# Variants of a minibinder against a bacterial deaminase-reductase domain protein

The starting design is a 64-residue minibinder that rests two helices and a loop on its target, a bacterial bifunctional deaminase-reductase C-terminal domain-containing protein from Micrococcales. Nothing is measured in a lab: structures are predicted, and each effect is called from the computed interface.

Target sequence: MAKIVVSSMVSLDGYTEGAGGDVSQMPMDLAFAEHNADRVRSAGRLLFGATSYLGMMQYWPERVDDPDAIPEDRYIASRYATDLMLTVISDHLTDDDVAVWAERTEIVGRADAHDHLRRLRESESDDILIFGSRTLWTDLLAHGLVDELHLLVGPKVVVGDERAFEGIPSMDFELLNVRTWRDSSVVVLTYRPGNAAAPSGRGLAYN

Starting binder: MIKKLTLFQLAKYLFKKYQKGTMTPEEKQLLFQIGYFGFKAPNEDRKETVEYDVDEDIADLLNQ

This is the structural model for those sequences.
């Protein structure tokens, strides 16, 4: 079975964007590049929202020819350019929008997305990977369609409009891993989403 | 010409420039950031707008 894996950068105060939809950069340093290259190495398929597809697919394939690209970015670029299967969730993208990569791209309407992902999870073995796209991954999280959540916590207080988990019901997560780098302030927290039900009967044993 | 665009409309405009080979390096980075930070997926319904100086020929093409 494939895992549906989210990799999302979040600010120290829990935002993916600044006020008013400000796309001001958070640091995309070596820690970011290394972690995301590892996620791509385990992936067979990328999952996008509409703007994410347009943004990523114009950017990454051209990086194969960038003489200044670090090895991690060159690896990611080569995978985007050649062999990752591509699923984009959109009611409005057209065949012209995806034409350059049509052999690897499927467009799935929003009404069909959850059932389609359940089928992919059962039929595929490599990871189905989501980079960013808060509204996409929070919807999937709320519907039990996220198997691993990788939060790349950046060292910035952003004070945005909408928190990363806005609209998500109360739920617990199991910590799978913490990754740090000597030369970066990025910390990656890897979680498995769990059930909302908490252990009962004992409360906090040490109170 | 300066137009008010939703972020989805801006992404489509910038992507059309990509297809025609006329994107600047700054525009490539902007469209990447819009896509990666992902505050718009599925964001084709989001109504907030930004102002952007568009090439009218490309903007008119998107309206067809």
């Amino acid at each position: 079975m494939a895992k549906i894996v989210v990799s999302s950068m979040v600010s120290l105060d829990g935002y993916t964007e600044g006020a008013g939809g400000d796309v001001s950069q958070m640091p995309m340093d070596l820690a970011f590049a290394e972690h995301n290259a590892d996620r791509v190495r385990s992936a067979g398929r990328l999952l996008f929202g509409a703007t994410s597809y347009l943004g990523m697919m114009q950017y990454w394939p051209e990086r194969v020819d960038d003489p200044d690209a670090i090895p991690e970015d060159r690896y990611i670029a080569s995978r985007y350019a050649t062999d990752l299967m591509l699923t984009v969730i959109s009611d409005h993208l057209t065949d012209d929008d995806v034409a350059v990569w049509a052999e690897r791209t499927e467009i799935v309407g929003r009404a069909d997305a959850h059932d389609h992902l359940r089928r992919l999870r059962e039929s595929e073995s490599d990871d189905i990977l989501i980079f960013g796209s808060r509204t996409l991954w929070t919807d999937l999280l709320a519907h039990g369609l996220v198997d691993e959540l990788h939060l790349l916590v950046g060292p910035k207080v952003v004070v945005g409009d909408e928190r990363a988990f806005e609209g998500i019901p109360s739920m617990d997560f199991e910590l799978l891993n913490v990754r740090t780098w000597r030369d970066s302030s990025v910390v990656v927290l890897t979680y498995r989403p769990g059930n909302a039900a908490a252990p009962s009967g004992r409360g906090l044993a040490y109170n | 010409m300066i137009k008010k665009l939703t972020l989805f409309q801006l992404a489509k405009y910038l992507f059309k420039k990509y297809q025609k080979g006329t994107m600047t390096p700054e525009e490539k980075q902007l469209l990447f950031q819009i896509g990666y930070f992902g505050f718009k997926a599925p964001n084709e319904d989001r109504k907030e707008t930004v102002e952007y100086d568009v090439d009218e020929d490309i903007a008119d093409l998107l309206n067809q």

On binder helix 1, Phe8 sits against target Ala50, Thr51, His92 and Leu93, while Lys12 and Lys16 pair with target Asp97 and Asp96. Helix 2 sets Phe32 and Tyr36 on a hydrophobic patch around target Met28 and Met56. The following loop runs from target Glu17 to Arg110. Each mutant is built on, and compared with, the incumbent, the best design so far.

## Mutant 1: F8R + A11L + G35T

Predicted affinity for F8R + A11L + G35T drops sharply. No reliable pose emerges, so only the old contacts offer clues. Arginine puts charge on the largely nonpolar site of binder Phe8, while the other edits add bulk where Ala11 meets target Thr51 and the Gly35 backbone bonds to target Ser52. Any of these could be responsible. The start remains the incumbent.

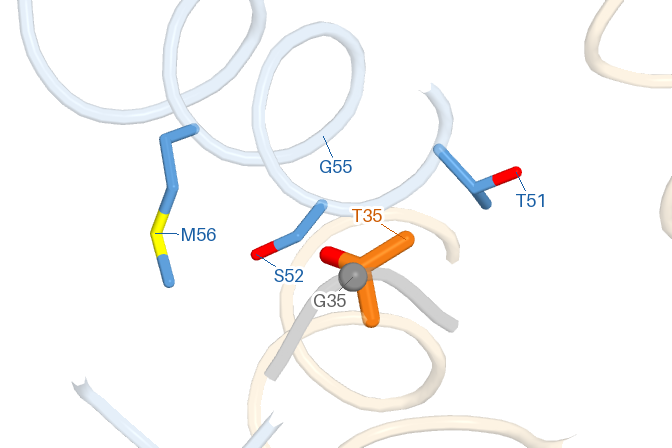
G35T near target Thr51, Ser52, Gly55 and Met56, with the old side chain gray, the new one orange and target residues blue. Dashes in these pictures mark polar contacts in a single prediction; the discussion ignores those that don't recur across predictions.

## Mutant 2: K12Y + F15I + Y36I

K12Y + F15I + Y36I is flagged for a large fall in computed affinity and is dropped. The binder cannot be placed with confidence. It gives up the charge paired with target Asp97 and two rings: Phe15, which lay on target Leu54 and Trp101, and Tyr36, which reached target Met9 and Phe131. Shorter, branched isoleucines may cover these surfaces poorly.

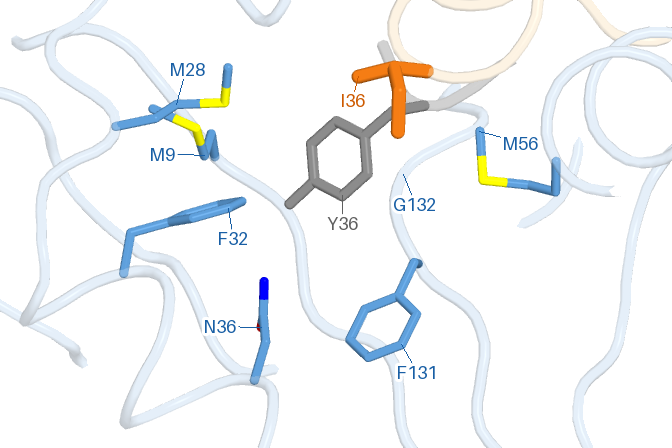
Y36I among target Met9, Met28, Phe32, Met56 and Phe131.

## Mutant 3: F8Y + Y18I

F8Y + Y18I seems to hurt modelled binding badly and is set aside. The pose is too uncertain to read. A hydroxyl on binder residue 8 may fit poorly beside target Ala50 and Leu93, or Ile18 may fail to replace the ring that lay against target Gln58 and Trp101.

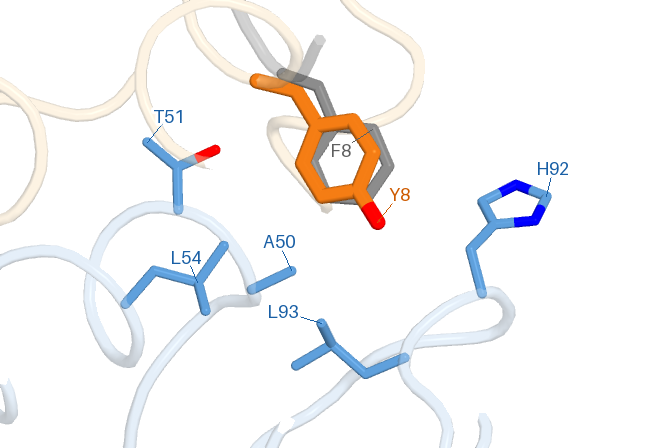
F8Y beside target Ala50, Thr51, Leu54, His92 and Leu93.

## Mutant 4: Q19K + E44P

Introduce Q19K + E44P and predicted binding hardly shifts. Binder Lys19 keeps the hydrogen bond to the target Asp96 backbone and adds a salt bridge to that residue, but binder Lys16 loses its own. Pro44 gives up glutamate's contacts with target Ser90, Asp91 and His92, and binder Asp45 loses target Arg110. Relief of repulsion from Asp91 may offset these losses. Neither edit is kept.

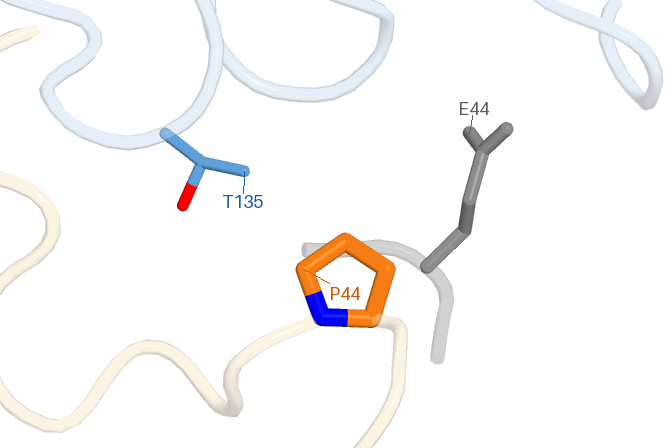
E44P with target Thr135, the old binder laid onto the new pose.

## Mutant 5: F32M + Q33I

For F32M + Q33I, the computed call is weaker binding than the incumbent, which stays. Binder Met32 still touches target Met56 and Tyr59, but misses Met28 and Trp60, which phenylalanine reached. Ile33 packs against target Val23, which glutamine only grazed. That gain may not repay the loss of a broad ring.

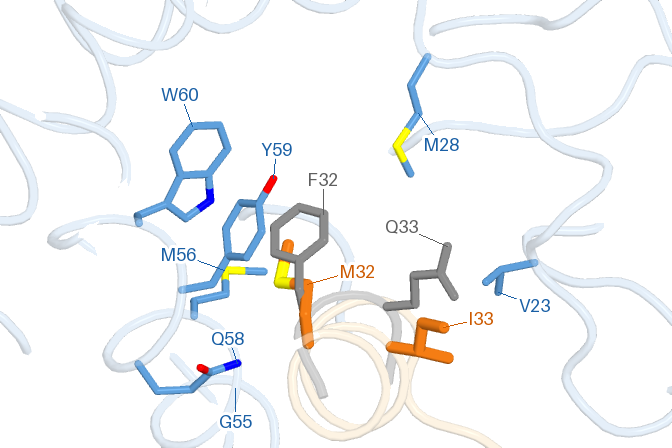
F32M and Q33I with target Val23, Met28, Met56, Tyr59 and Trp60.

## Mutant 6: K28L + Q33H

The K28L + Q33H variant loses a great deal of predicted affinity and is discarded. Binder Leu28 keeps the backbone hydrogen bond to target Gln58 and meets Tyr59, but cannot form lysine's salt bridge with target Glu62. His33 settles against target Val23, and binder Tyr18 picks up Glu62. The missing charge pair is a plausible cause, though histidine may contribute.

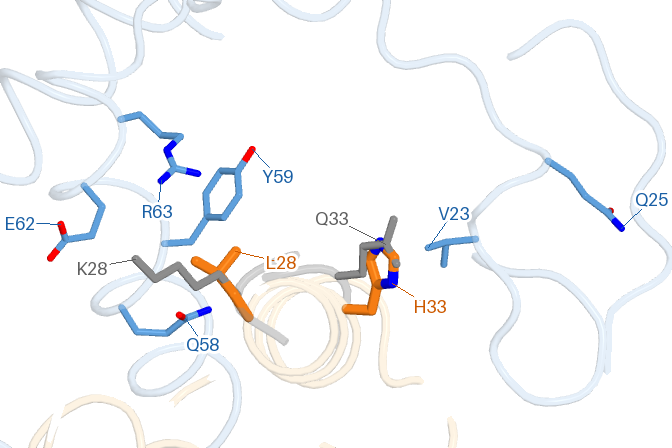
K28L and Q33H with target Val23, Gln58, Tyr59 and Glu62.

## Mutant 7: F8L + Q33I + A41E

Predicted affinity for F8L + Q33I + A41E goes down, so the incumbent holds. Of phenylalanine's partners, binder Leu8 retains only target His92, suggesting that hydrophobicity without the ring is insufficient. Ile33 finds no lasting contact. Glu41 gains packing on target Gly49 and a backbone bond to Thr135, which alanine only brushed, while binder Phe39 leaves target Glu17.

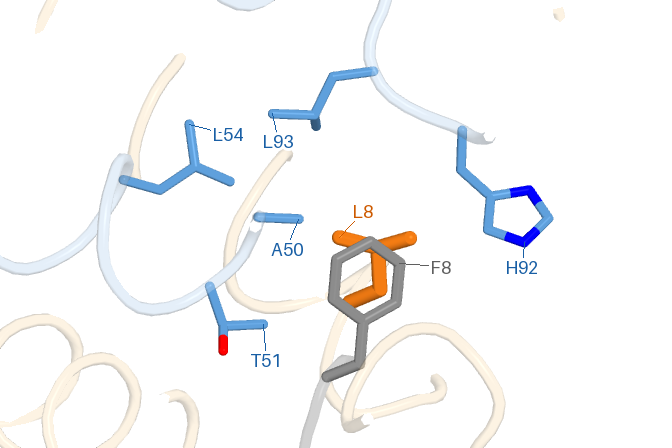
F8L beside target Ala50, Thr51, His92 and Leu93.

## Mutant 8: L30K + R46V

L30K + R46V registers as essentially flat in computed affinity. Neither binder position holds a steady target contact before or after, which probably explains why changing their charges matters so little. The edits are not carried forward.

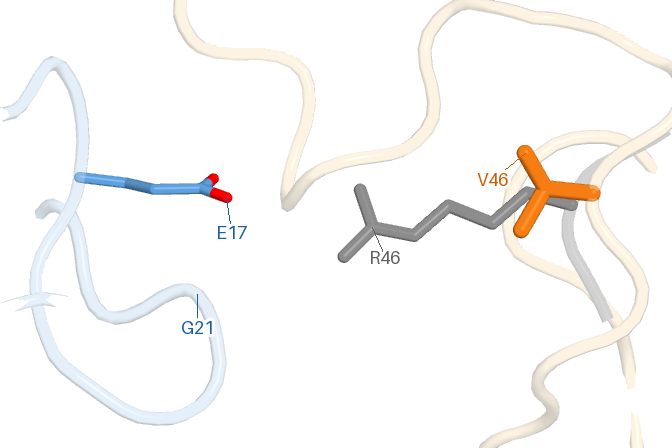
R46V with target Glu17 and Gly21.

## Mutant 9: Y18W + F39S

Y18W + F39S seems to help modelled binding. Binder Trp18 keeps target Gln58 and Trp101, extends to Val100 and hydrogen-bonds to Glu62, as a larger ring with an NH donor can. Where Phe39 merely leaned on target Glu17 and Gly21, Ser39 bonds to Glu17 through both backbone and hydroxyl, and touches target Arg134. Either edit could supply the gain, and both enter the new incumbent.

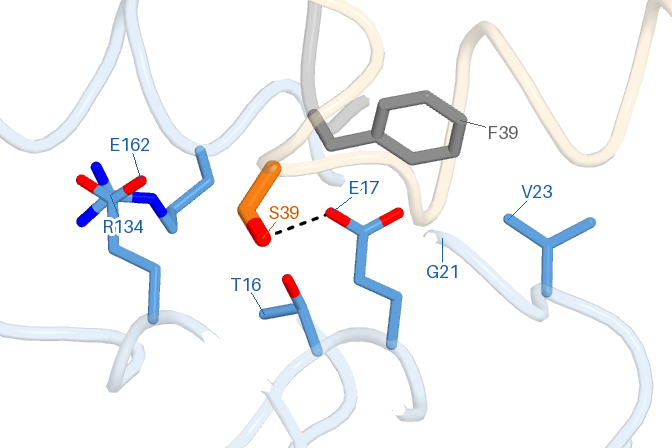
F39S near target Thr16, Glu17, Gly21 and Arg134.

## Mutant 10: F8T + Y36N

Introducing F8T + Y36N brings a steep decline in predicted binding, and neither edit is kept. Binder Thr8 touches only target Thr51, abandoning Ala50, His92 and Leu93. Asn36 keeps only target Met56, losing tyrosine's wider packing and its hydrogen bonds with target Met9 and Ser133. Shrinking both aromatics probably loosens both helices.

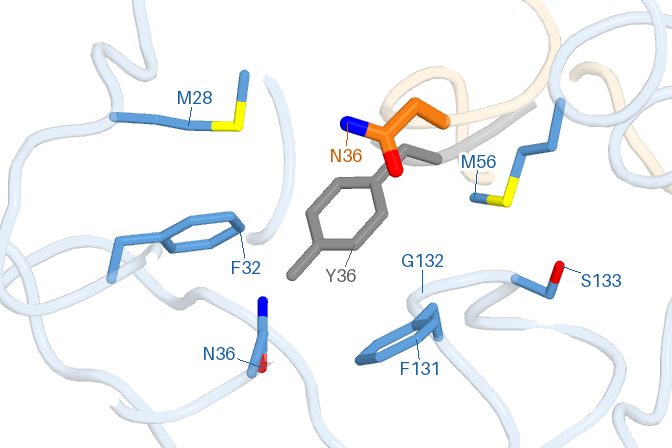
Y36N among target Met28, Phe32, Met56, Phe131 and Ser133.

## Mutant 11: K12R + Y36L + P42D

For K12R + Y36L + P42D, the computed call is improved binding. Binder Pro42 scarcely reached target Thr51, whereas Asp42 hydrogen-bonds to the backbone of target Ala50, Thr51 and Ser52 and the side chains of Thr51, Ser52 and Ser133. Such a cluster of amides and hydroxyls suits a carboxylate, making this a likely, though not isolated, source of the gain.

Binder Arg12 keeps the salt bridge to target Asp97 and shifts its packing to Leu93. Leu36 lies on target Val23, Met28 and Met56 without tyrosine's hydrogen bonds. All three edits join the incumbent.

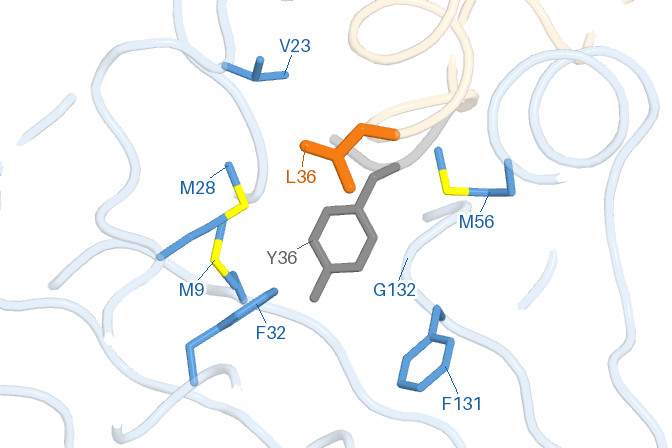
Y36L among target Met9, Val23, Met28, Met56 and Phe131.

## Mutant 12: F32W + S39W + D42Y

The F32W + S39W + D42Y variant suffers a large loss of predicted affinity and is dropped. Binder Tyr42 leaves aspartate's hydrogen-bond network for target Ile89, Arg110, Leu136 and Asp139. Trp39 loses serine's bond to target Glu17 and touches only Gly21, while Trp32 trades target Met56 for Trp60. Bulky rings appear to be poor substitutes for the loop's short polar groups.

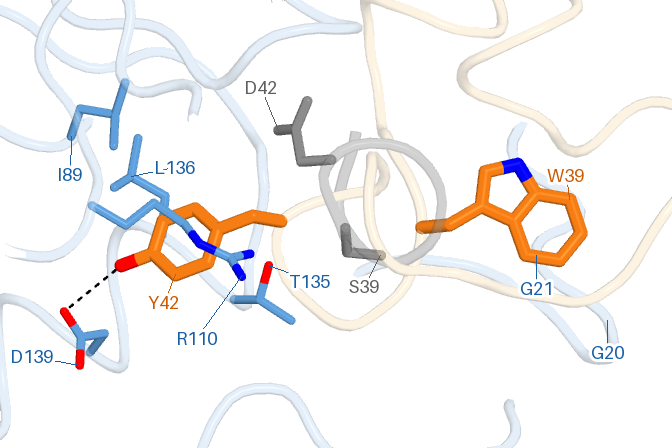
D42Y and S39W with target Gly21, Ile89, Arg110, Leu136 and Asp139.

## Mutant 13: A41D + E44P

Predicted affinity for A41D + E44P falls, leaving the incumbent in place. Binder residue 41 moves from target Thr51 to Gly49, and Pro44 sheds glutamate's hydrogen bonds to target Ser90, Asp91 and His92. Binder Asp42 also loses target Gly49 and Ala50. E44P was tolerated alongside Q19K, so either Asp41 is the problem or proline costs more once the loop carries Asp42.

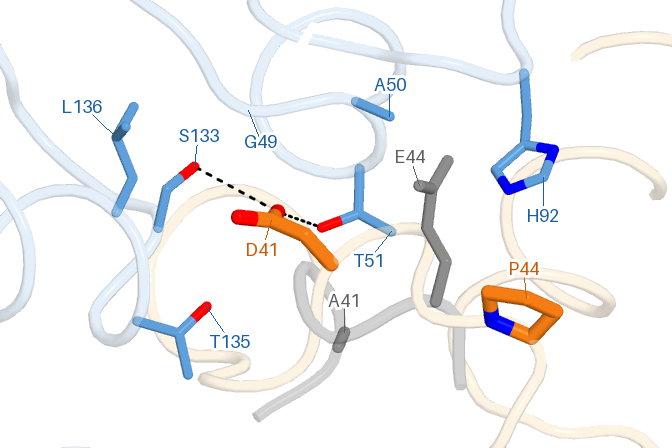
E44P and A41D with target Gly49, Ala50, Thr51 and His92, the old binder laid onto the new pose.

## Mutant 14: N43D + E44V

N43D + E44V is flagged for lower computed affinity and is not kept. Binder Asp43 loses asparagine's faint touch on target Arg110. Val44 retains target His92 but none of glutamate's hydrogen bonds, and binder Phe8 slips from target Ala50, Thr51 and Leu93. Those bonds may help seat this region despite the like charge of target Asp91.

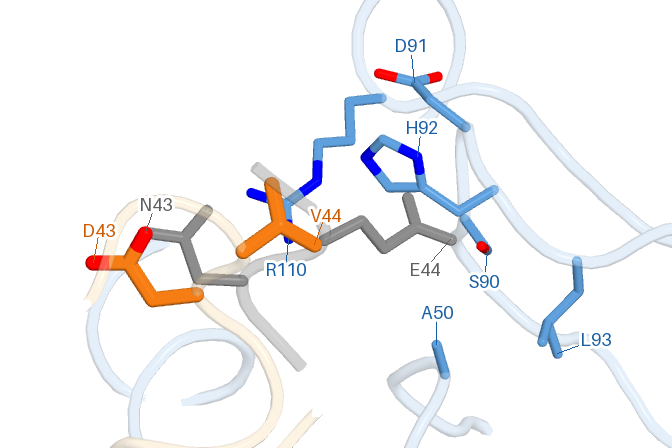
E44V and N43D near target Ser90, Asp91, His92 and Arg110.

## Mutant 15: I34M + F37S

I34M + F37S appears to strengthen modelled binding. Binder Ser37 exchanges phenylalanine's packing on target Glu17, Asp22, Val23 and Met26 for a hydrogen bond to Glu17. The binder's Gly38 backbone bonds there too, and Lys40 packs against target Gly20. Met34, like isoleucine, only grazes target Thr51, so serine is the likelier contributor. Both edits pass into the incumbent.

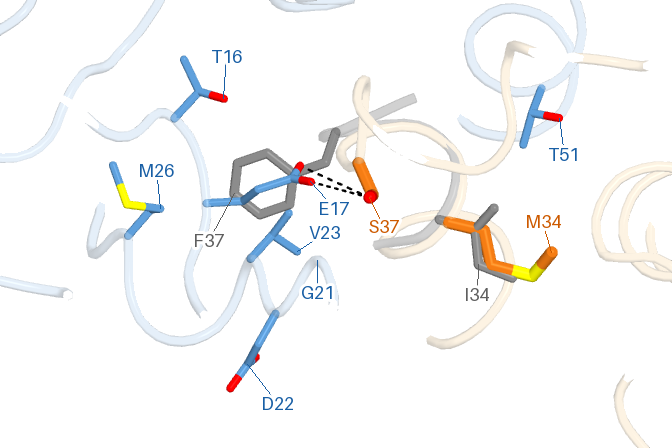
F37S and I34M with target Glu17, Asp22, Val23, Met26 and Thr51.

## Mutant 16: L36Q + R46G

Introduce L36Q + R46G and predicted binding stays about level. Binder Gln36 covers target Val23 and Met56 as leucine does, and residue 46 still has no lasting partner. Position 36 apparently need not be strictly hydrophobic in this setting. The incumbent is unchanged.

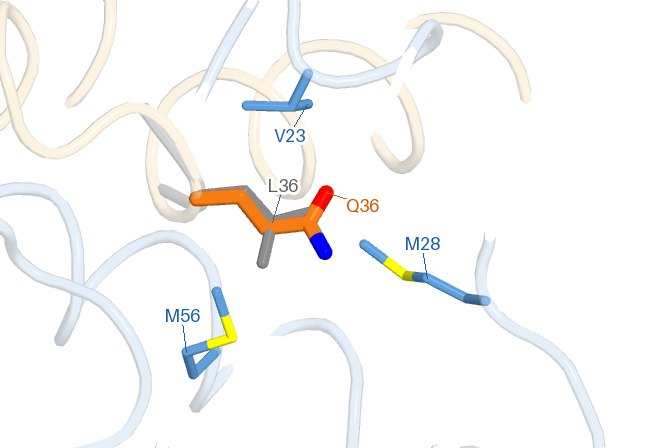
L36Q beside target Val23, Met28 and Met56.

## The final design

The best design overall is mutant 15, carrying K12R + Y18W + I34M + Y36L + F37S + S39 from F39S + P42D. It is predicted to bind far better than the start, with a confidently modelled interface.

Final binder: MIKKLTLFQLARYLFKKWQKGTMTPEEKQLLFQMGLSGSKADNEDRKETVEYDVDEDIADLLNQ

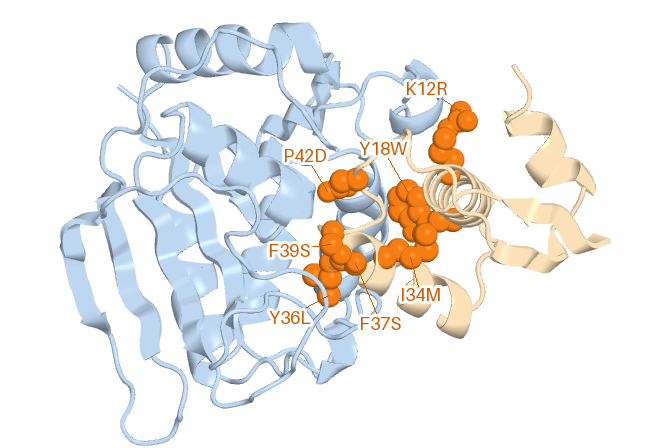
The final complex, with the target pale blue, the binder pale orange and side chains that differ from the start as orange spheres.

## What this target wants

Every mutant combines edits, so single-position preferences are inferences. On the binder's helices, the predictions favor Phe8 against target His92 and Leu93, Phe15 against Leu54, Trp18 against Val100 and Trp101, and Phe32 against Met56 and Tyr59. They also favor positive side chains at binder positions 12 and 28, facing target Asp97 and Glu62. Binder position 36 is more permissive, accepting leucine or glutamine in the final setting.

In the binder's loop, they favor hydrogen-bonding groups: Ser37 and Ser39 for target Glu17, Asp42 for the backbone and hydroxyls around target Ala50 to Ser52, and Glu44 for target Ser90.

They argue against replacing binder Phe8 or Phe32, removing the charge of Lys28, putting large rings at 37, 39 or 42 and, more tentatively, adding an acid at 41 or bulk at Ala11 and Gly35.